Reshaping a minibinder for AmmeMemoRadiSam system protein A

The target was AmmeMemoRadiSam system protein A from Oceanispirochaeta, and the sequence used may cover only one domain. The site spanned several strands and the loops and helices around them, and the binder was a 66-residue miniprotein. All structures and binding effects described here were computed, and none was measured.

Target sequence: MGDLDLNHKEQEGLLDWVHAVIGVAFGHPEPVTPDFLREMPRCAVFVTLHLKGELRGCIGYMQSDKKLEEALRDAGESAAFKDYRFNPLSENEWNDIEVEVSLLSPMEEISGPDELIMGEHGALLAARGRQGLFLPQVASEQNWDRNSFMNQLCRKAGLPSDFWKKDSYTLYRFSARVYSLPILDEKYTD

Starting binder: MDEERLKKFIEKAEEKAKEHPGAKVKDVFENRADGKDFLVAIIKLENGLVIFASDYPDYHVPINPR

Computed backbone of the complex, before any changes:
Amino acid sequence: MGDLDLNHKEQEGLLDWVHAVIGVAFGHPEPVTPDFLREMPRCAVFVTLHLKGELRGCIGYMQSDKKLEEALRDAGESAAFKDYRFNPLSENEWNDIEVEVSLLSPMEEISGPDELIMGEHGALLAARGRQGLFLPQVASEQNWDRNSFMNQLCRKAGLPSDFWKKDSYTLYRFSARVYSLPILDEKYTD
Amino acid sequence: MDEERLKKFIEKAEEKAKEHPGAKVKDVFENRADGKDFLVAIIKLENGLVIFASDYPDYHVPINPR
Repeated sequence: MGDLDLNHKEQEGLLDWVHAVIGVAFGHPEPVTPDFLREMPRCAVFVTLHLKGELRGCIGYMQSDKKLEEALRDAGESAAFKDYRFNPLSENEWNDIEVEVSLLSPMEEISGPDELIMGEHGALLAARGRQGLFLPQVASEQNWDRNSFMNQLCRKAGLPSDFWKKDSYTLYRFSARVYSLPILDEKYTD
Repeated sequence: MDEERLKKFIEKAEEKAKEHPGAKVKDVFENRADGKDFLVAIIKLENGLVIFASDYPDYHVPINPR
């Protein structure tokens, strides 16, 4: 995860860049890609858009054959214009959207739910030709404990809520660096 | 499900796994994005990490995270 850590200026630059990429659809100039972004390794990415504190779009990729900047461009454009839960973003909305970028660690198989830390780990459950996935921040946002998280993960996969208690499945975990504005310091310092 | 499509997809996933020493295809599942159904394979690497293969028609492996 260290390769995905960004300082405050880099975080602002990343988020401003994704915002500007979306703006190209409305005739705004193509932004220049920051050098730090060109140098970052490939990883799974999600772009989440909020409008006045409410979810407005969220699209991303578990893996991409493209460079990170290209994956983020595609995810940002898709979150804005191709999330079927919402109409395509308008220019008036674009002026007020709040951009969040999630950069994910590689996934690893774990032996069971005891290896998940709620709020720190996301997970993918695979069973019966189906899958469900949640980002780590979803559990925090919903205030789910581990049992609730597992129940919801099964439901996400189209399986009974208690499937994980009585049937075989494979479980994968990952962590995420989640960047959004305002950038919060852990503690105040001068 | 078209059994020939599934067989062909598994063969492609195994070819991708061969690019990594000791890697194995572990799971195959169906997924849906942008109105399209597609297949995804999870490939477990020797170091315990995973990568994906898919027949989604783009360079990306999409998934719904929320």

At the start, the binder's fourth strand paired with the backbone of target Met62 and Gln63, and its C-terminal tail lay near target Phe46, Cys58 and Leu135. Each mutant was made from the incumbent, the best design so far, and compared with it. The residue being swapped always belongs to the binder.

The first mutant was Ile42→Trp/Arg66→Glu. Ile42, on the second strand, had rested against target Tyr172, while the terminal Arg66 had formed salt bridges with target Glu100 and Glu141. The calculation strongly disfavored the pair and gave no reliable bound structure. Added bulk at 42 and an acid facing two acids were both plausible causes.

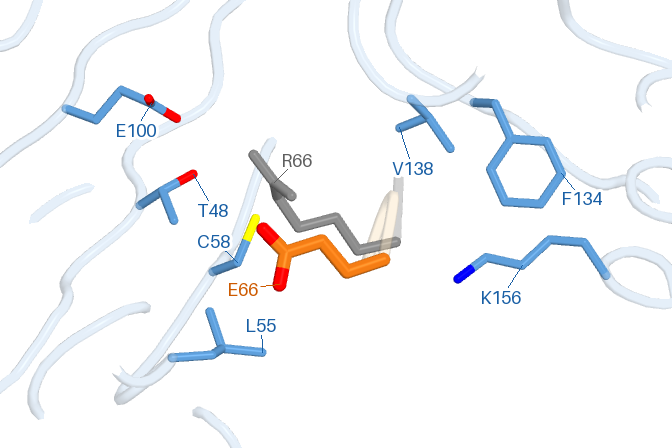
Arg66→Glu near target Cys58, Glu100 and Val138, with the old side chain gray, the new one orange and target residues blue. The close-ups each come from a single predicted structure, whose polar contacts are dashed; some don't hold up in repeat predictions, and the text doesn't count them.

Ile51→Val/Val61→Ile altered a third-strand residue that only grazed target Gln63 and a fourth-strand residue paired with the backbone of target Met62 and Gln63. The modelled interface was essentially unchanged, and the incumbent stayed. Ile61 kept the pairing and added packing on Met62, so these conservative swaps appeared to be tolerated.

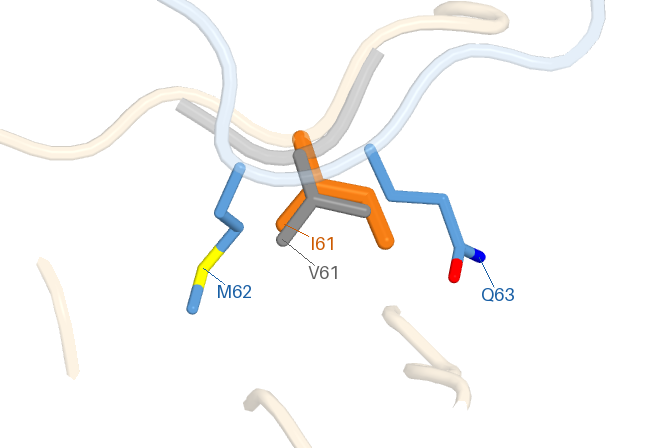
Val61→Ile beside target Met62 and Gln63.

Pro65→Ser/Arg66→Glu changed the tail, where Pro65 had packed on target Phe46 and Leu135 next to the arginine's salt bridges. By the model, this mutant was far less likely to bind. Ser65 kept that packing, but Glu66 lost both bridges and sat close to target Glu141, which suggested charge repulsion as one cause.

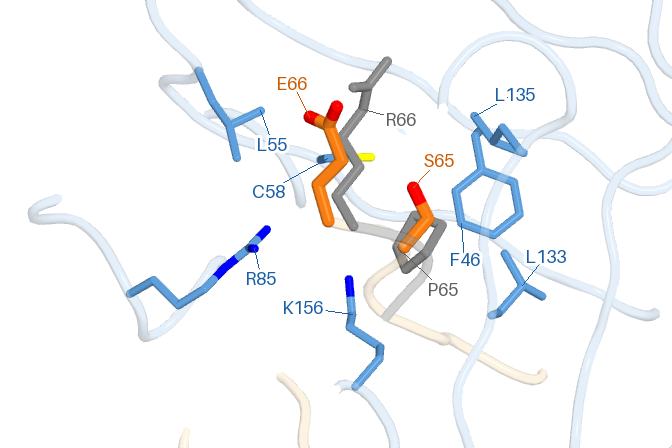
Pro65→Ser/Arg66→Glu among target Phe46, Leu55, Arg85 and Leu135.

His60→Phe/Pro65→Met replaced the same proline and a loop histidine that had hydrogen-bonded to target Ser64 and Asp74. The modelled interface deteriorated sharply. Met65 reached additional nonpolar residues, but Phe60 touched only target Met62, and binder Tyr59 lost its contacts. A ring unable to make the histidine's hydrogen bonds may have unseated this loop.

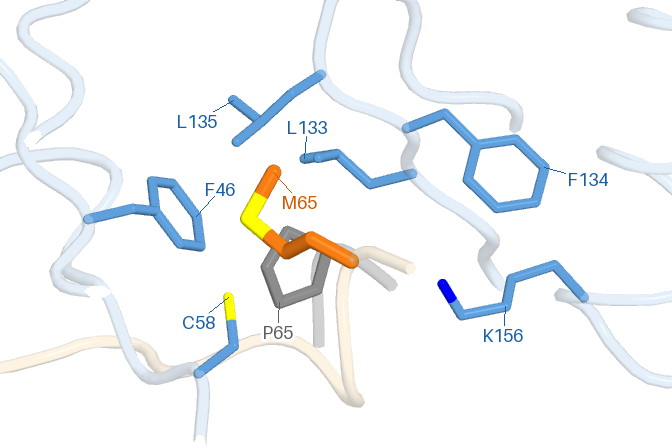
Pro65→Met among target Phe46, Cys58, Leu133 and Leu135.

Asp27→Leu/Val61→Arg removed a first-strand hydrogen-bond partner of target Tyr172 and the valine packed on target Gln63. Binding became much less likely in the model, with no dependable pose. Either the missing polar group or a long, charged side chain at the strand junction could have been responsible.

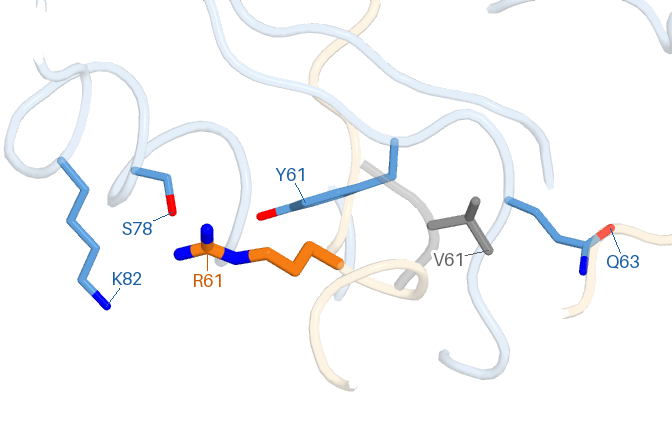
Val61→Arg, laid onto the earlier design's pose, near target Tyr61, Gln63 and Lys82.

Phe29→Glu acted alone on a first-strand ring that had lain across target Gly129, Arg130 and Gln131. It was heavily disfavored by the calculation, which could not place the binder with confidence. The ring's broad nonpolar face probably mattered more than any attraction an acid could offer Arg130.

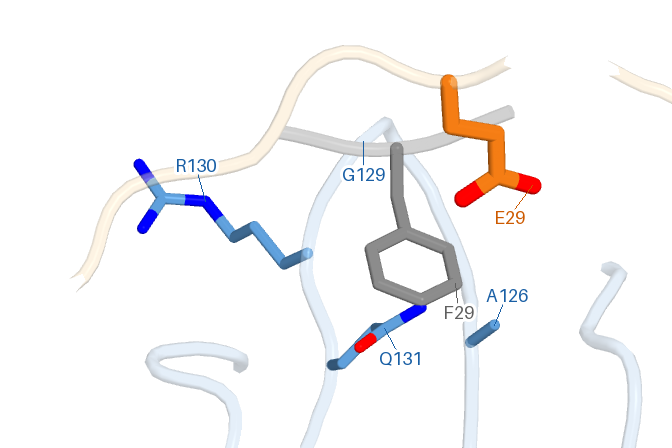
Phe29→Glu near target Gly129, Arg130 and Gln131.

Asp27→Asn/Ala33→Phe changed the aspartate bonded to target Tyr172 and a first-strand alanine with no steady contact. The modelled interface improved, and this mutant became the incumbent. Asn27 hydrogen-bonded to both Thr170 and Tyr172 of the target, Phe33 packed on target Ile59 and Lys82, and binder Asp34 gained a salt bridge to Lys82. The amide's ability to donate hydrogen bonds and the ring's extra reach may both have helped.

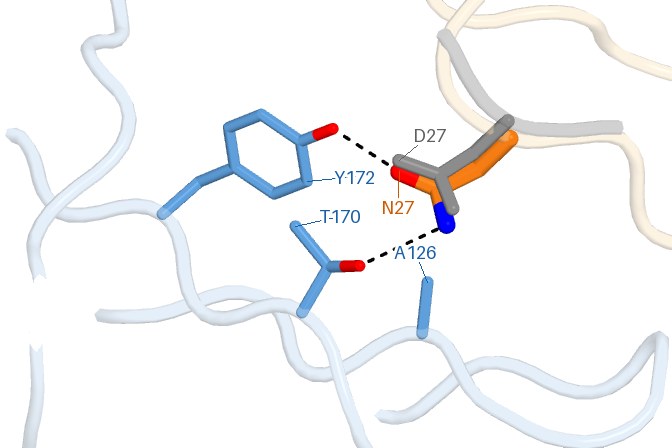
Asp27→Asn beside target Ala126, Thr170 and Tyr172.

Phe33→Tyr/Phe52→Gln altered that new ring and a third-strand ring packed on target Met62, Gln63 and Met107. Predicted binding fell steeply, and no credible complex emerged. Losing nonpolar cover over two methionines seemed a likely cost, though the added hydroxyl at 33 could not be excluded.

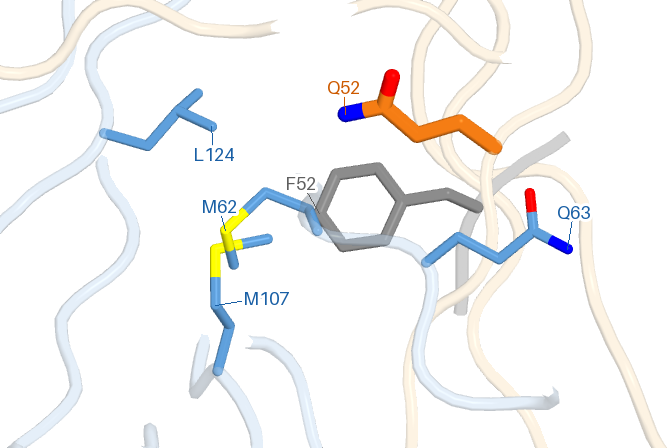
Phe52→Gln near target Met62, Gln63 and Met107.

In Ile42→Met/Val50→Asp, both old residues had touched target Tyr172, and Val50 had also packed on target Met107 and paired with its backbone. The calculation went strongly against the mutant. Met42 still reached Tyr172, whereas Asp50 lost the pairing and nearly all contact, probably because a charged group suited this nonpolar patch poorly.

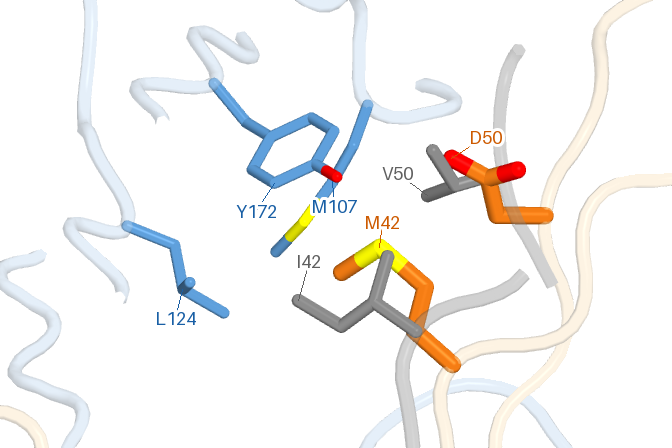
Ile42→Met/Val50→Asp near target Met107, Leu124 and Tyr172.

Phe33→Leu/Arg66→Tyr exchanged the ring on target Ile59 and Lys82 and the arginine bridging target Glu100 and Glu141. This mutant was less likely to bind, by the model. Tyr66 kept the arginine's packing and hydrogen-bonded to Glu141 in place of the bridges. Leu33 no longer touched Lys82, and binder Asp34 lost its salt bridge there, which may have accounted for the decline.

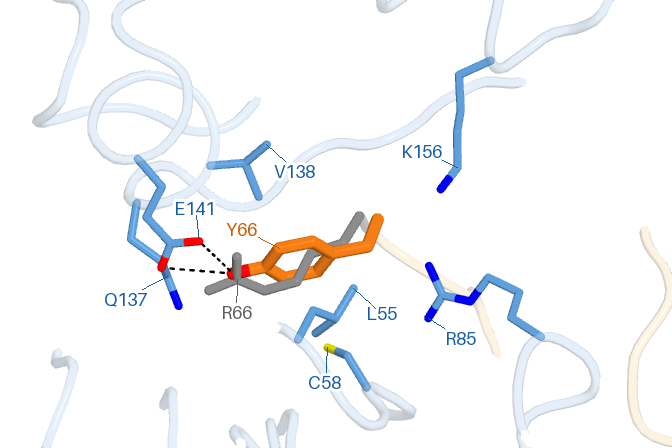
Arg66→Tyr among target Leu55, Cys58, Val138 and Glu141.

Lys26→Glu/Tyr59→Phe reversed a first-strand charge paired with target Glu109 and trimmed a loop residue that by then only brushed the target. The calculation showed no clear preference, so the incumbent remained. Glu26 sat near Glu109 but hydrogen-bonded to target Tyr172, and binder Gly48 gained a backbone bond to Glu109, perhaps offsetting the lost bridge. Phe59 stayed peripheral.

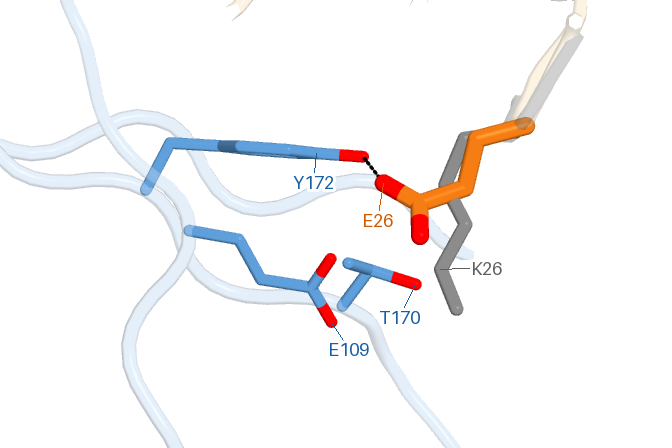
Lys26→Glu near target Glu109, Thr170 and Tyr172.

Val50→Arg/Arg66→Lys changed the valine on target Met107 and Tyr172 and the terminal arginine with its two salt bridges. The mutant was strongly disfavored, and its predicted placement was unreliable. Lysine preserved the tail's charge, so a charged residue at 50 was again the likelier problem, although neither swap was tested alone.

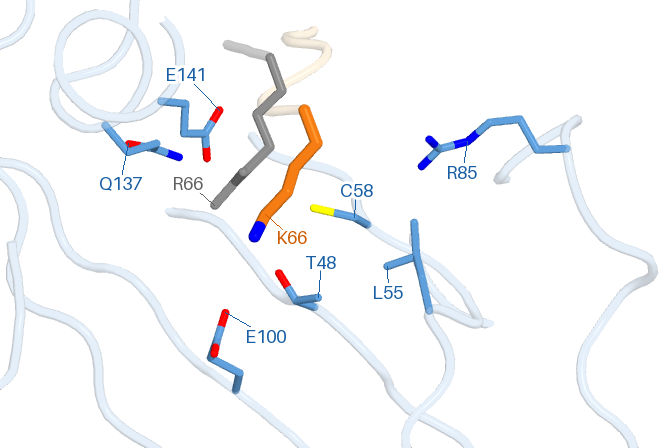
Arg66→Lys among target Cys58, Glu100 and Glu141.

Lys16→Ser/Pro62→Glu replaced a helix residue that scarcely reached target Gln63 and a fourth-strand proline packed on target Tyr61. The model rated binding far less likely and found no convincing pose. The proline may have supplied both a nonpolar contact and a backbone shape suited to the strand pairing.

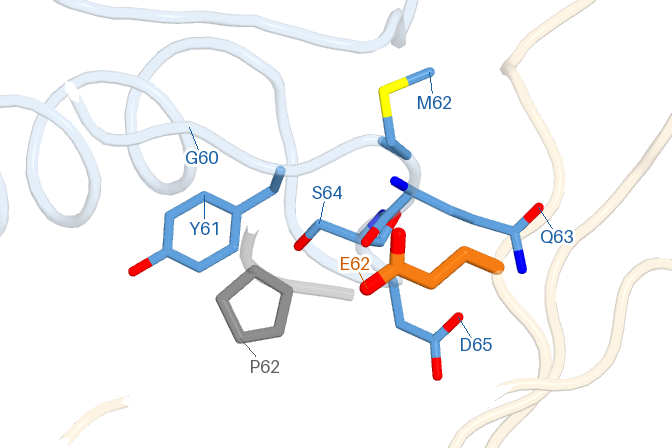
Pro62→Glu, laid onto the earlier design's pose, near target Tyr61, Met62 and Gln63.

His60→Glu/Arg66→Tyr changed the histidine that touched target Tyr61 and Lys66 and bonded to target Ser64, along with the arginine paired with target Glu100 and Glu141. The calculation favored this mutant, which took over as incumbent. Glu60 kept the Ser64 bond and formed a salt bridge with target Lys66, despite the nearby target Asp74. Tyr66 packed on target Thr48, Leu55, Cys58 and Val138 and bonded to Glu141. Since the tyrosine had also appeared in a disfavored mutant, its own share was uncertain.

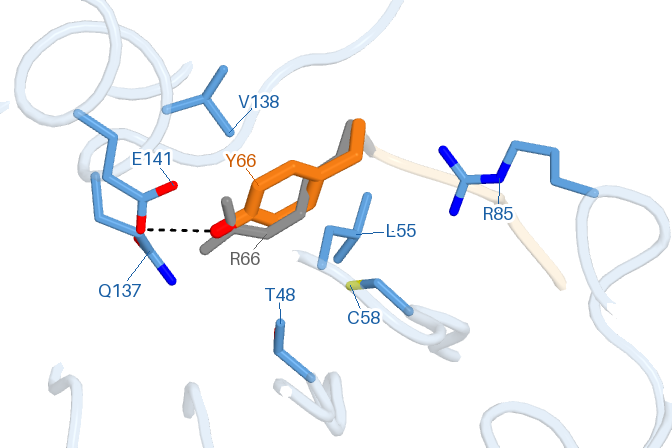
Arg66→Tyr among target Thr48, Leu55, Cys58, Val138 and Glu141.

Phe33→Leu/Ile42→Leu put leucine in place of the residues resting on target Ile59 and Lys82 and on target Tyr172. A large deterioration of the modelled interface followed. Leu42 kept its contact, but Leu33 again fell short of Lys82, and binder Asp34 again lost its bridge. The repetition pointed toward a need for the ring at 33, without clearing the swap at 42.

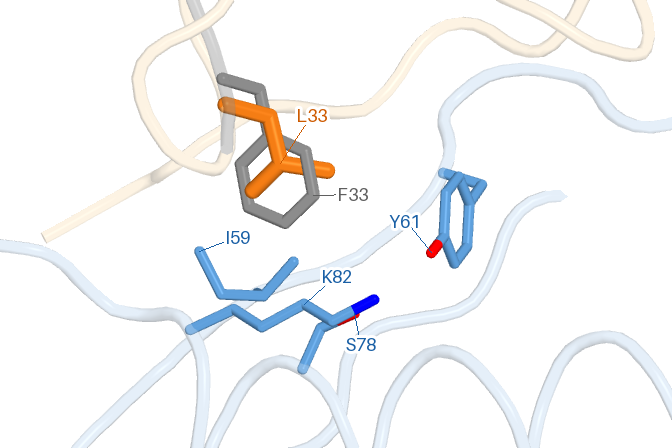
Phe33→Leu near target Ile59, Ser78 and Lys82.

Pro65→Ala was a single swap of the tail residue lying on target Phe46, Cys58 and Leu135. It was more likely to bind, by the model, and became the incumbent. Ala65 packed on target Phe46, Leu133, Phe134 and Leu135 and made a backbone hydrogen bond with Leu135, while binder Tyr66 reached target His50. Removing the proline ring probably let the tail settle more closely.

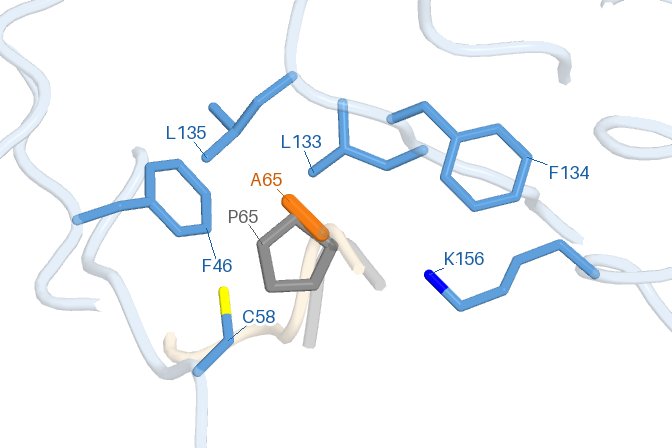
Pro65→Ala among target Phe46, Leu133, Phe134 and Leu135.

Tyr66→Glu replaced only the terminal ring, which had packed widely, including on target His50, Cys58 and Val138, and bonded to target Glu100 and Glu141. The modelled interface deteriorated. Glu66 found a salt bridge with target Arg85 but gave up most of the packing and both bonds to the acids, consistent with a pocket ill suited to an acidic side chain.

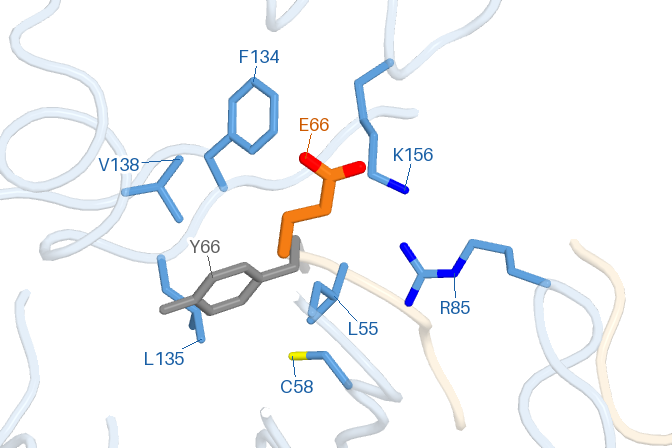
Tyr66→Glu near target Leu55, Arg85 and Phe134.

Ala65→Pro/Tyr66→Arg restored the original tail, replacing the alanine on target Phe46, Leu133, Phe134 and Leu135 and the broadly packed tyrosine. The calculation disfavored it. Arg66 regained its salt bridges but lacked the contacts with target His50, Leu135 and Gln137, and Pro65 missed Leu133 and Phe134. The backbone bond to Leu135 survived, so reduced packing seemed the better explanation.

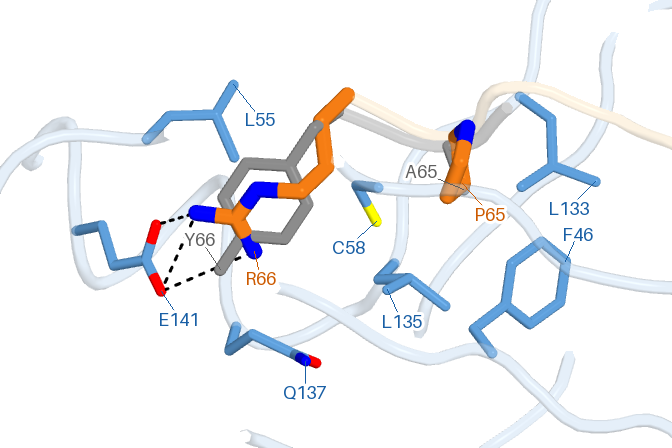
Ala65→Pro/Tyr66→Arg among target Phe46, Cys58, Leu135 and Glu141.

The best design overall therefore carried Asp27→Asn/Ala33→Phe/His60→Glu/Pro65→Ala/Arg66→Tyr. The calculation favored it by a wide margin over the start and gave it a confidently modelled interface.

Final binder: MDEERLKKFIEKAEEKAKEHPGAKVKNVFENRFDGKDFLVAIIKLENGLVIFASDYPDYEVPINAY

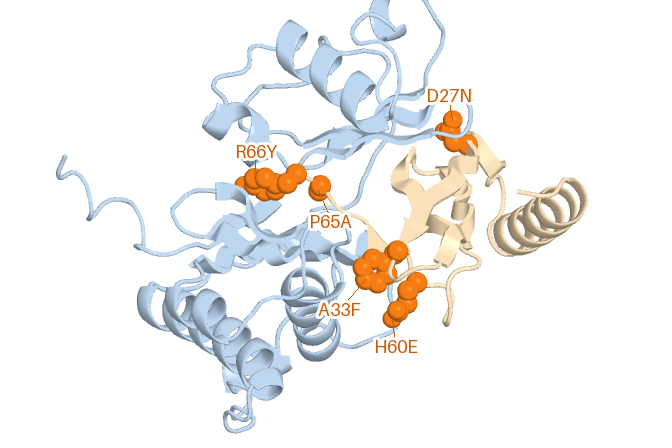
The final complex, with the target pale blue, the binder pale orange and side chains that differ from the start as orange spheres.

The predictions favored a binder that paired its backbone with target Met62, Gln63 and Met107 and supported that pairing with nonpolar side chains: valine at binder position 50, phenylalanine at 52, valine or isoleucine at 61 and proline at 62. They also favored phenylalanine at 33 against target Ile59 and Lys82, asparagine at 27 by target Thr170 and Tyr172, and a hydrogen-bonding residue at 60, with glutamate able to engage target Lys66. Single swaps gave the firmest evidence, supporting phenylalanine at 29, alanine over proline at 65, and tyrosine over glutamate at 66, where a large side chain could both pack and donate hydrogen bonds to the target's acids. The changes to avoid, by the model, were an acid at 29 or 66 and, less certainly because they came in pairs, charge at 50, 61 or 62 and leucine at 33.